Mutating a minibinder against an AfaD family invasin

The target is an AfaD family invasin from Escherichia coli.

Target sequence: MKKFTVTVLVMMFIVASSEDSHSAHLEINIRPVLNNIQHDGEHVGNGQIVCSNDHSGFHIYGGYGTEDIYPWKYNAHGKSNPYNKLTVRLEGDNWIKNEQDYPGIVKFSSEEAAEFRIVIDGKQKVPADEYTIRIFGECIIF

Starting binder sequence: MSLRQRARAAGRRYRRIRDPVTFTPRVVDPEASPAALELLRNAKWETYGPEDPPEIEEDDDEQ

In silico complex, binder last:
């Protein structure tokens, strides 16, 4: 099953410097099977990120992005045939695009949790395959 | 160095990036067979968190 363990061990040395606050806790609920014909904005998954310490916002970004266009869009390649491609993007209400320093999407908020979506980017005919997508989340402190 | 890189870095970002959340949707062609259509119709949403599923390794191993 899943492991929602966040292990942030800040020990005694807190004094000397930063610490740590906990890392973000990220959870993604996805559609495990998709139609090969996709339209822009069709849902791939929903994500929730939780920051349990003081924070100023949330930052979500992808680990596989090879396009030179905008950073909230990502190509995943097929496991059986690396030339197969599925293109998705991150979006969400009150999230804004972040183009620098780990490009992705950002939401400035002190709420404990925030939600976002992973959706199909543009109309696509996607070859049958399995596509790996990797997403990172972190808490922002200003 | 660009100021934007640190977003008024006075605030600092505390980073401890745990293993990313990785998931692997499967794309099927529902016209290829009845089994493909059934898969598409009946699949239930799945939840993934950090380190789940464990069989996904760091991408540093792609070398």
């Amino acid at each position: 099953m899943k492991k929602f363990t966040v292990t942030v061990l800040v020990m005694m040395f807190i004094v000397a410097s930063s610490e740590d606050s906990h890392s973000a806790h990220l959870e993604i609920n996805i559609r495990p099977v998709l139609n090969n014909i996709q339209h822009d904005g069709e849902h791939v998954g929903n994500g929730q990120i939780v920051c349990s310490n003081d924070h100023s916002g949330f930052h979500i970004y992808g680990g596989y992005g090879t396009e030179d266009i905008y950073p909230w869009k990502y190509n995943a390649h097929g496991k059986s045939n690396p030339y197969n491609k599925l293109t998705v993007r991150l979006e969400g209400d009150n999230w804004i695009k972040n183009e620098q320093d780990y490009p992705g999407i950002v939401k400035f908020s002190s709420e404990e949790a925030a939600e976002f979506r992973i959706v199909i980017d543009g109309k696509q005919k996607v070859p049958a395959d399995e596509y790996t997508i990797r997403i990172f989340g972190e808490c922002i402190i200003f | 160095m660009s100021l934007r890189q640190r977003a008024r870095a006075a605030g600092r970002r505390y980073r401890r990036i745990r293993d990313p959340v990785t998931f692997t949707p499967r794309v099927v062609d529902p016209e290829a067979s009845p089994a493909a259509l059934e898969l598409l119709r009946n699949a239930k949403w799945e939840t993934y968190g950090p380190e789940d599923p464990p069989e996904i390794e760091e991408d540093d191993d792609e070398q």

Nothing here is measured in a lab: both the structures and the effects of the mutations are computer predictions.

Round 1. Arg16Tyr and Glu51Asp together make a far poorer predicted binder. Neither original residue, Arg16 in the binder's first strand or Glu51 in a loop, holds a steady contact with the target, yet the variant cannot be placed on it with any confidence. The contacts don't explain the drop, and neither mutation can be singled out. The starting sequence remains the working design.

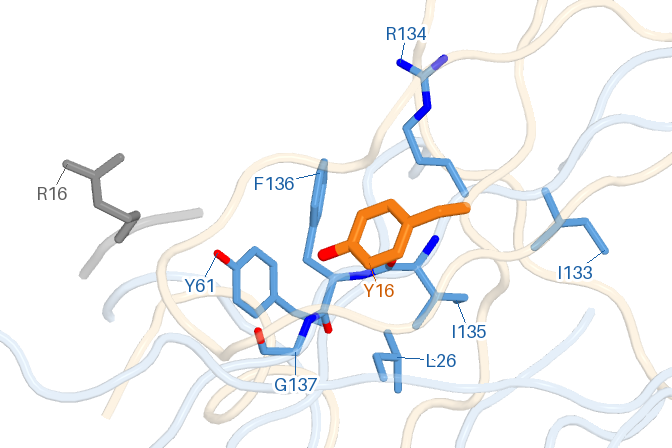
Arg16Tyr, with the variant laid onto the earlier design's pose and target Arg134, Ile135 and Phe136 drawn; close-ups show old side chains in gray, new ones in orange and target residues in blue. Only one of the repeated predictions is pictured each time, with dashes for its possible hydrogen bonds; the discussion ignores those that don't recur across predictions.

Round 2. Pro25Ala with Arg26Gln leaves predicted binding about where it was. In the loop before the binder's second strand, Ala25 keeps proline's backbone hydrogen bond to target Tyr131 and its contact with Leu34, but no longer reaches Ile133. Gln26, like the arginine, lies against target Glu130 and bonds through its backbone to Pro32 and Leu34. Backbone pairing needs no particular side chain, which may explain the tolerance. Neither mutation is kept.

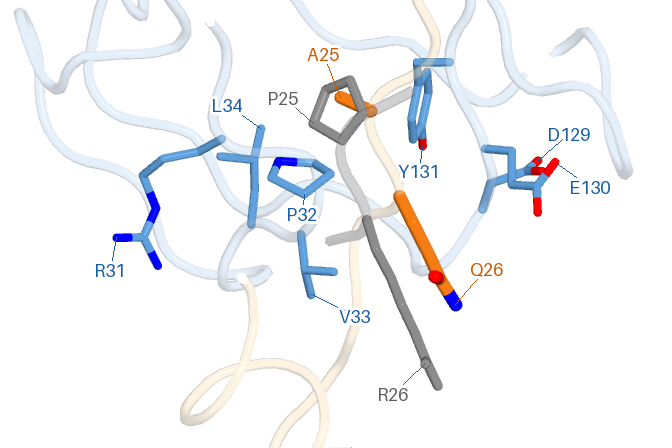
Pro25Ala and Arg26Gln, with target Pro32, Leu34, Glu130 and Tyr131.

Round 3. The pairing of Ala43Ile and Glu46Met is expected to hurt. The binder's small loop residue Ala43 rests on target Val33, whereas isoleucine loses that contact and only grazes Arg31. In the third strand, Met46 preserves glutamate's backbone bond to target Ile30 and its contact with Pro32. A poor fit for the bulkier residue at 43 is plausible, though neither change is tested alone. Both are dropped.

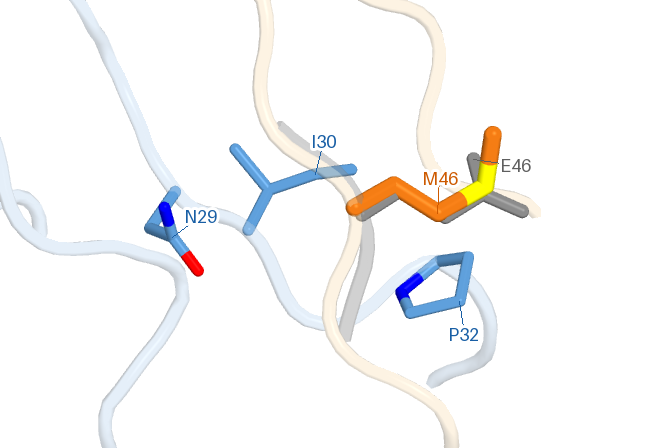
Glu46Met, with target Asn29, Ile30 and Pro32.

Round 4. Val21Glu is expected to hurt badly. Valine, in the binder's first strand, nestles against target Leu26 and Ile28 while its backbone hydrogen-bonds to Ile135. With glutamate there, no reliable binding arrangement emerges. The likely reason is that a carboxylate must give up water to sit among these hydrocarbon side chains, which offer it no polar partner. Valine stays.

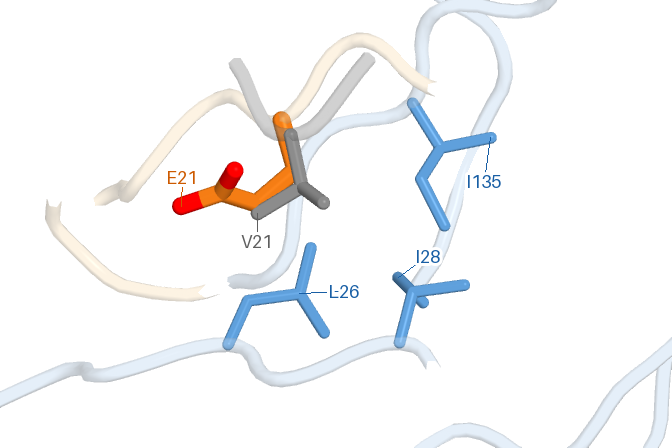
Val21Glu, with target Leu26, Ile28 and Ile135.

Round 5. With Asp19Val and Pro53Glu, the design is a better predicted binder. Asp19, in the first strand, has no lasting target contact, but valine sits against target Ala24 and Leu26 and makes a backbone bond to Gly137. The pairing spreads along the strand: binder Arg15 and Ile17 gain backbone bonds to target Ile141 and Cys139, and binder Arg18 meets Glu138, although binder Thr22 loses a hydrogen bond to Arg134. Loop position 53 makes no steady contact either way. Valine, hydrophobic and well suited to strands, is the likelier cause, but the two mutations are not separated. Both enter the working design.

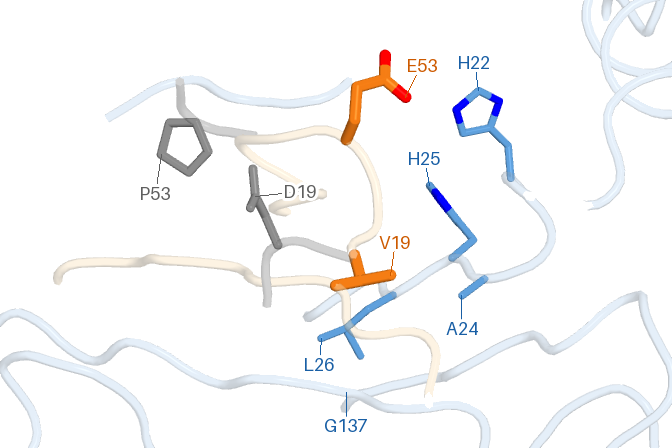
Asp19Val and Pro53Glu, with the old binder laid onto the new pose and target Ala24, Leu26 and Gly137 drawn.

Round 6. Pro20Arg is expected to help. Proline touches target Phe136; arginine keeps that contact and also lies along target Arg134, despite their like charges. Binder Val19 settles onto target Gly137, while binder Glu51 loses a salt bridge to Arg134. Charge hardly accounts for the gain. More plausibly, removing proline's constraining ring lets the first strand take a more regular shape, and arginine's long aliphatic stem adds packing. Arg20 is carried forward.

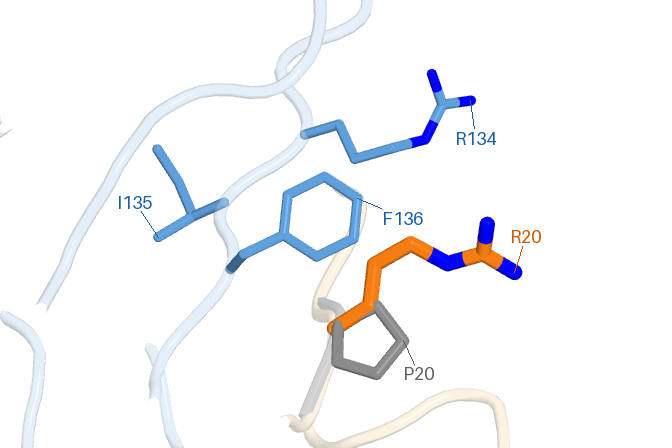
Pro20Arg, with target Arg134, Ile135 and Phe136.

Round 7. Thr22Asp makes no real difference to predicted binding. This first-strand threonine can hydrogen-bond to target Arg134, and aspartate instead lies against that arginine and forms a salt bridge. Binder Arg16 also picks up a contact with target Tyr102. Trading one polar interaction for another may bring little when water competes for both, and the working design is unchanged.

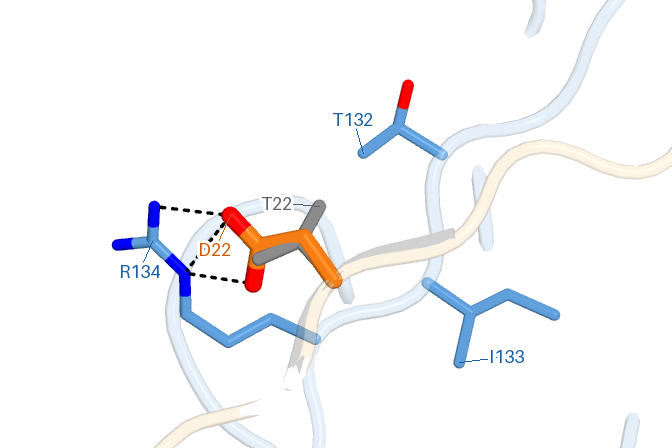
Thr22Asp, with target Thr132, Ile133 and Arg134.

Round 8. Thr22Ser, at the same position, is expected neither to help nor to hurt. Serine retains the hydroxyl group and the hydrogen bond to target Arg134, so threonine's extra methyl appears dispensable. Together with the aspartate result, this suggests that various small polar residues can serve here. Thr22 remains.

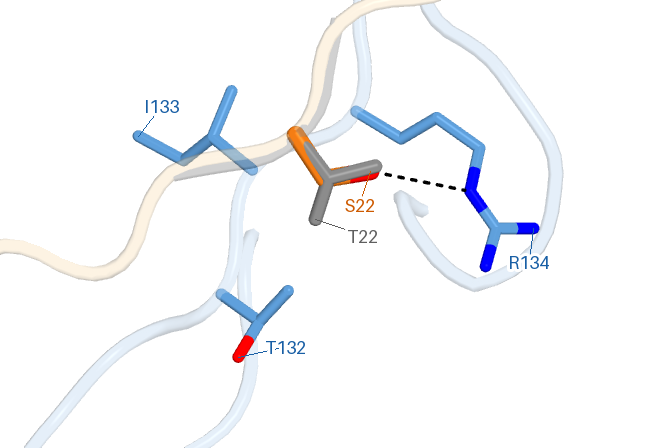
Thr22Ser, with target Thr132, Ile133 and Arg134.

Round 9. Tyr14Leu yields a better predicted binder. Tyrosine, in the loop leading into the first strand, leans on target Ile140 and Phe142, while leucine only brushes those residues and Ile141. The new contacts are elsewhere: binder Arg16 lies against target Tyr102 and Ile140, and binder Ser2 reaches Gln100. Perhaps the smaller side chain gives neighbouring parts of the binder room to settle. Leu14 joins the working design.

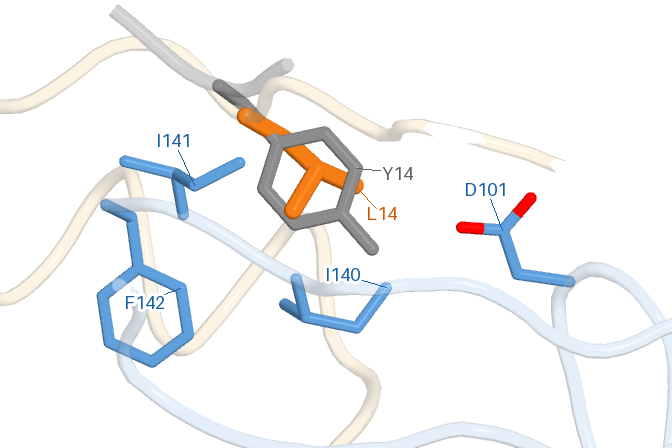
Tyr14Leu, with target Ile140, Ile141 and Phe142.

Round 10. After Glu53Ala, predicted binding is essentially the same. Neither side chain at this loop position engages the target consistently, and the only addition is binder Thr22 touching target Arg134. The glutamate introduced in round 5 therefore seems unimportant in itself, though losing the original proline could still have mattered. Glu53 is left in place.

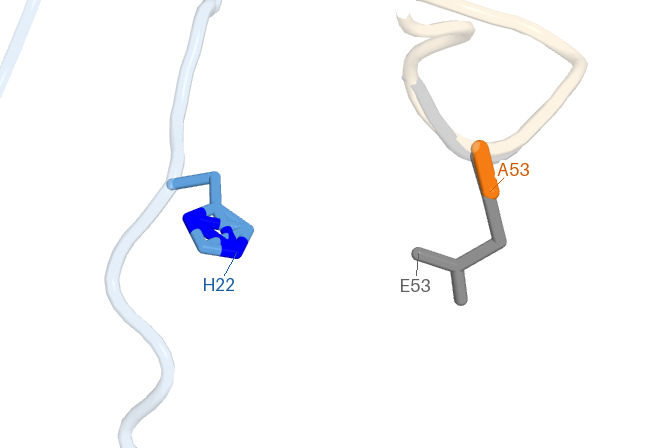
Glu53Ala, with target His22.

Round 11. Arg16Ile combined with Pro54Glu gives a poorer predicted binder. By now, binder Arg16 forms salt bridges with target Asp101 and Glu138 and packs against Tyr102, Glu138 and Ile140. Isoleucine still touches the last two but loses Tyr102 and the salt bridges. In the loop, Pro54 only skims target His22 and Ala24, and glutamate has no steady contact. Binder Ser2 also leaves target Gln100. Removing a positive charge from an acidic patch is the likeliest cost, although position 54 may contribute. Neither mutation is adopted.

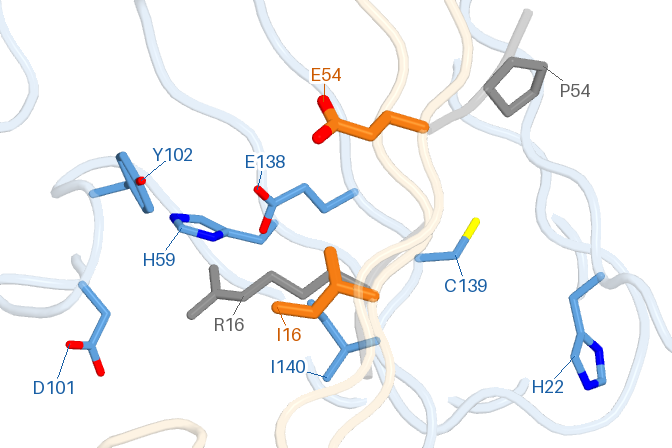
Arg16Ile and Pro54Glu, with target His22, Asp101, Tyr102, Glu138 and Ile140.

Round 12. Phe23Met makes a much poorer predicted binder. Phenylalanine, in the first strand, sits in a hydrophobic pocket formed by target Ile28, Ile30, Ile118, Ile133 and Ile135, with a backbone bond to Ile133. Methionine keeps all of these contacts, but its neighbours shift. Binder Thr24 loses its packing against target Tyr131 and Thr132, and binder Pro25 trades Leu34 for Ile30. A thin, flexible chain probably cannot fill the pocket as a broad, rigid ring does, even when it touches the same residues. Phe23 stays.

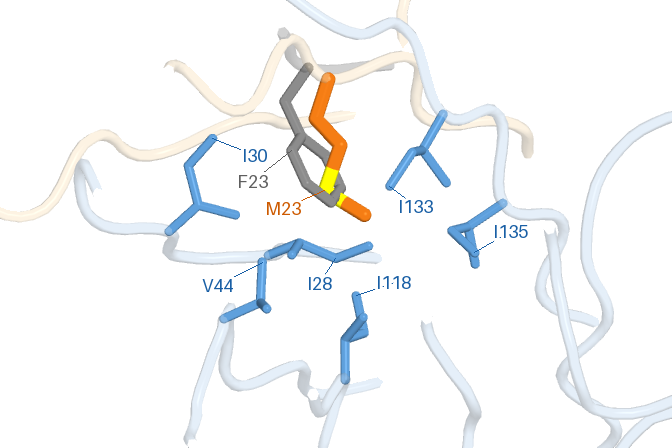
Phe23Met, with target Ile28, Ile30, Ile118, Ile133 and Ile135.

Round 13. Trp45Val has little effect on predicted binding. Tryptophan, in the loop before the third strand, spreads across target Asn29, Ile30 and Arg31, whereas valine reaches only Asn29. Since so much bulk can go without a clear penalty, this contact is probably peripheral, and a large side chain need not be an anchor. The working design keeps its tryptophan.

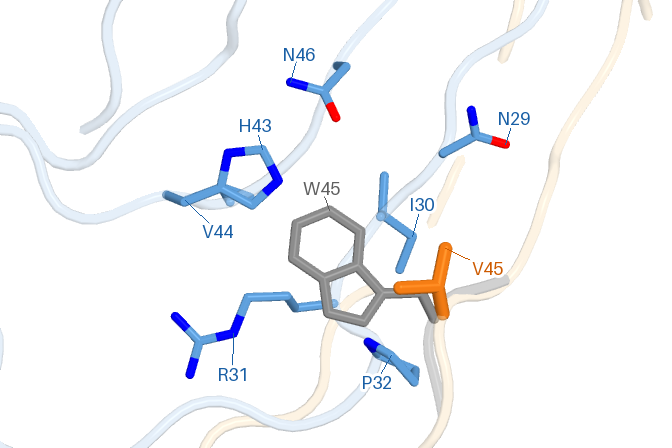
Trp45Val, with target Asn29, Ile30 and Arg31.

Round 14. Together, Phe23Glu and Glu51Leu are expected to hurt severely. Glu23 holds the backbone bond to target Ile133, but of the pocket's isoleucines it packs only against Ile30. Binder Arg16, Thr24 and Pro50 also lose contacts with target Tyr102, Tyr131 and His25, respectively. Loop position 51 has no steady contact before or after. Its share is unknown, but round 12 suggests that losing the ring could be enough, and a charge should suit this nonpolar pocket poorly. Both mutations are discarded.

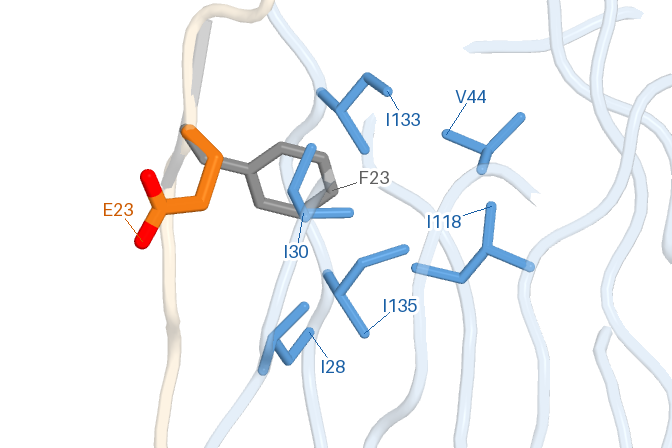
Phe23Glu, with target Ile28, Ile30, Ile118, Ile133 and Ile135.

Round 15. Glu57Tyr is expected to hurt. Glutamate, in the binder's fourth strand, makes only a glancing contact with target Tyr102, and tyrosine makes no steady one, while binder Thr22 gains a contact with target Arg134. Such small shifts leave the decline unexplained. Glu57 is retained.

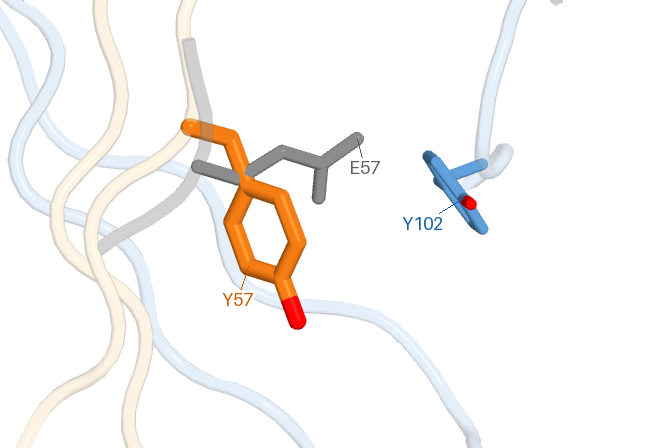
Glu57Tyr, with target Tyr102.

Round 16. Arg12Ser and Tyr48Phe leave predicted binding roughly level. Serine, in the loop after the first helix, still touches target Phe142 as arginine does. In the third strand, phenylalanine preserves tyrosine's backbone bond to target Ile28 and its packing against Ile30. Neither the charge at 12 nor the hydroxyl at 48 seems essential, and the pair is not carried forward.

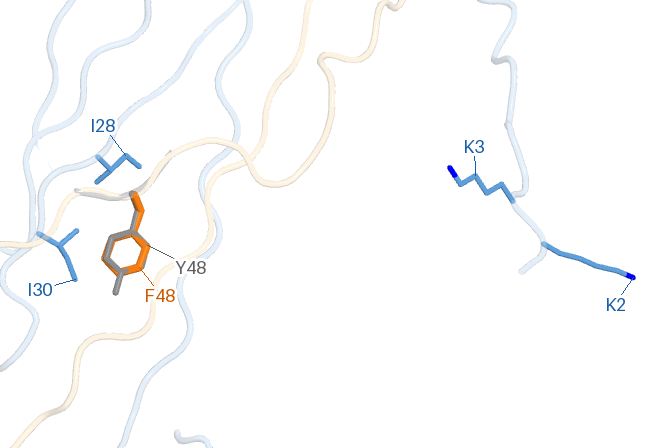
Tyr48Phe, with target Ile28 and Ile30.

The best design overall is the one from round 9, carrying Tyr14Leu, Asp19Val, Pro20Arg and Pro53Glu. It is a far better predicted binder than the start, and its interface is modelled with confidence.

Final binder sequence: MSLRQRARAAGRRLRRIRVRVTFTPRVVDPEASPAALELLRNAKWETYGPEDEPEIEEDDDEQ

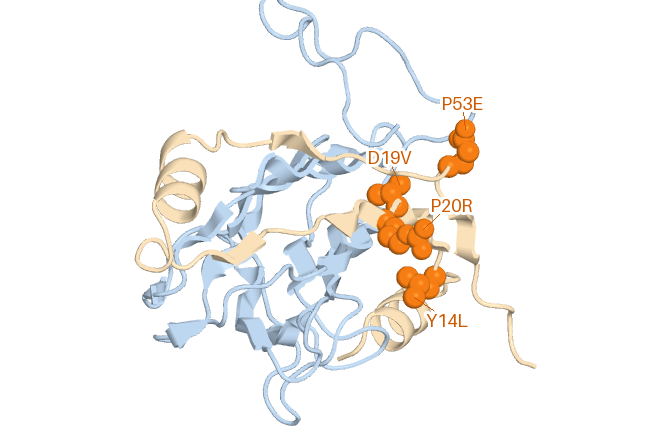
The whole final complex, with the target in pale blue, the binder in pale orange and the side chains that differ from the start as orange spheres.

For this target, the predictions favor a binder that pairs its backbone with the target's strands. Binder residues 15 to 27 run along the target from Ile141 back to Asp129, while binder residues 26, 28, 46 and 48 bond to the stretch from Ile28 to Asn36. The side chains that appear to carry the interface are an aromatic ring at binder position 23, filling the isoleucine pocket, and valines at 21 and probably 19, covering target Ala24, Leu26 and Ile28. A positive charge at 16 appears to suit target Asp101 and Glu138. Arginine is favored over proline at 20, and leucine over tyrosine at 14.

There is more latitude at binder position 22, which accepts small polar residues, and at 12, 25, 26, 45, 48 and 53, where the substitutions tried change little. The predictions argue against acidic residues on the hydrophobic face at 19, 21 and 23, a flexible stand-in for Phe23, tyrosine at 57 and, more tentatively, extra bulk at 43.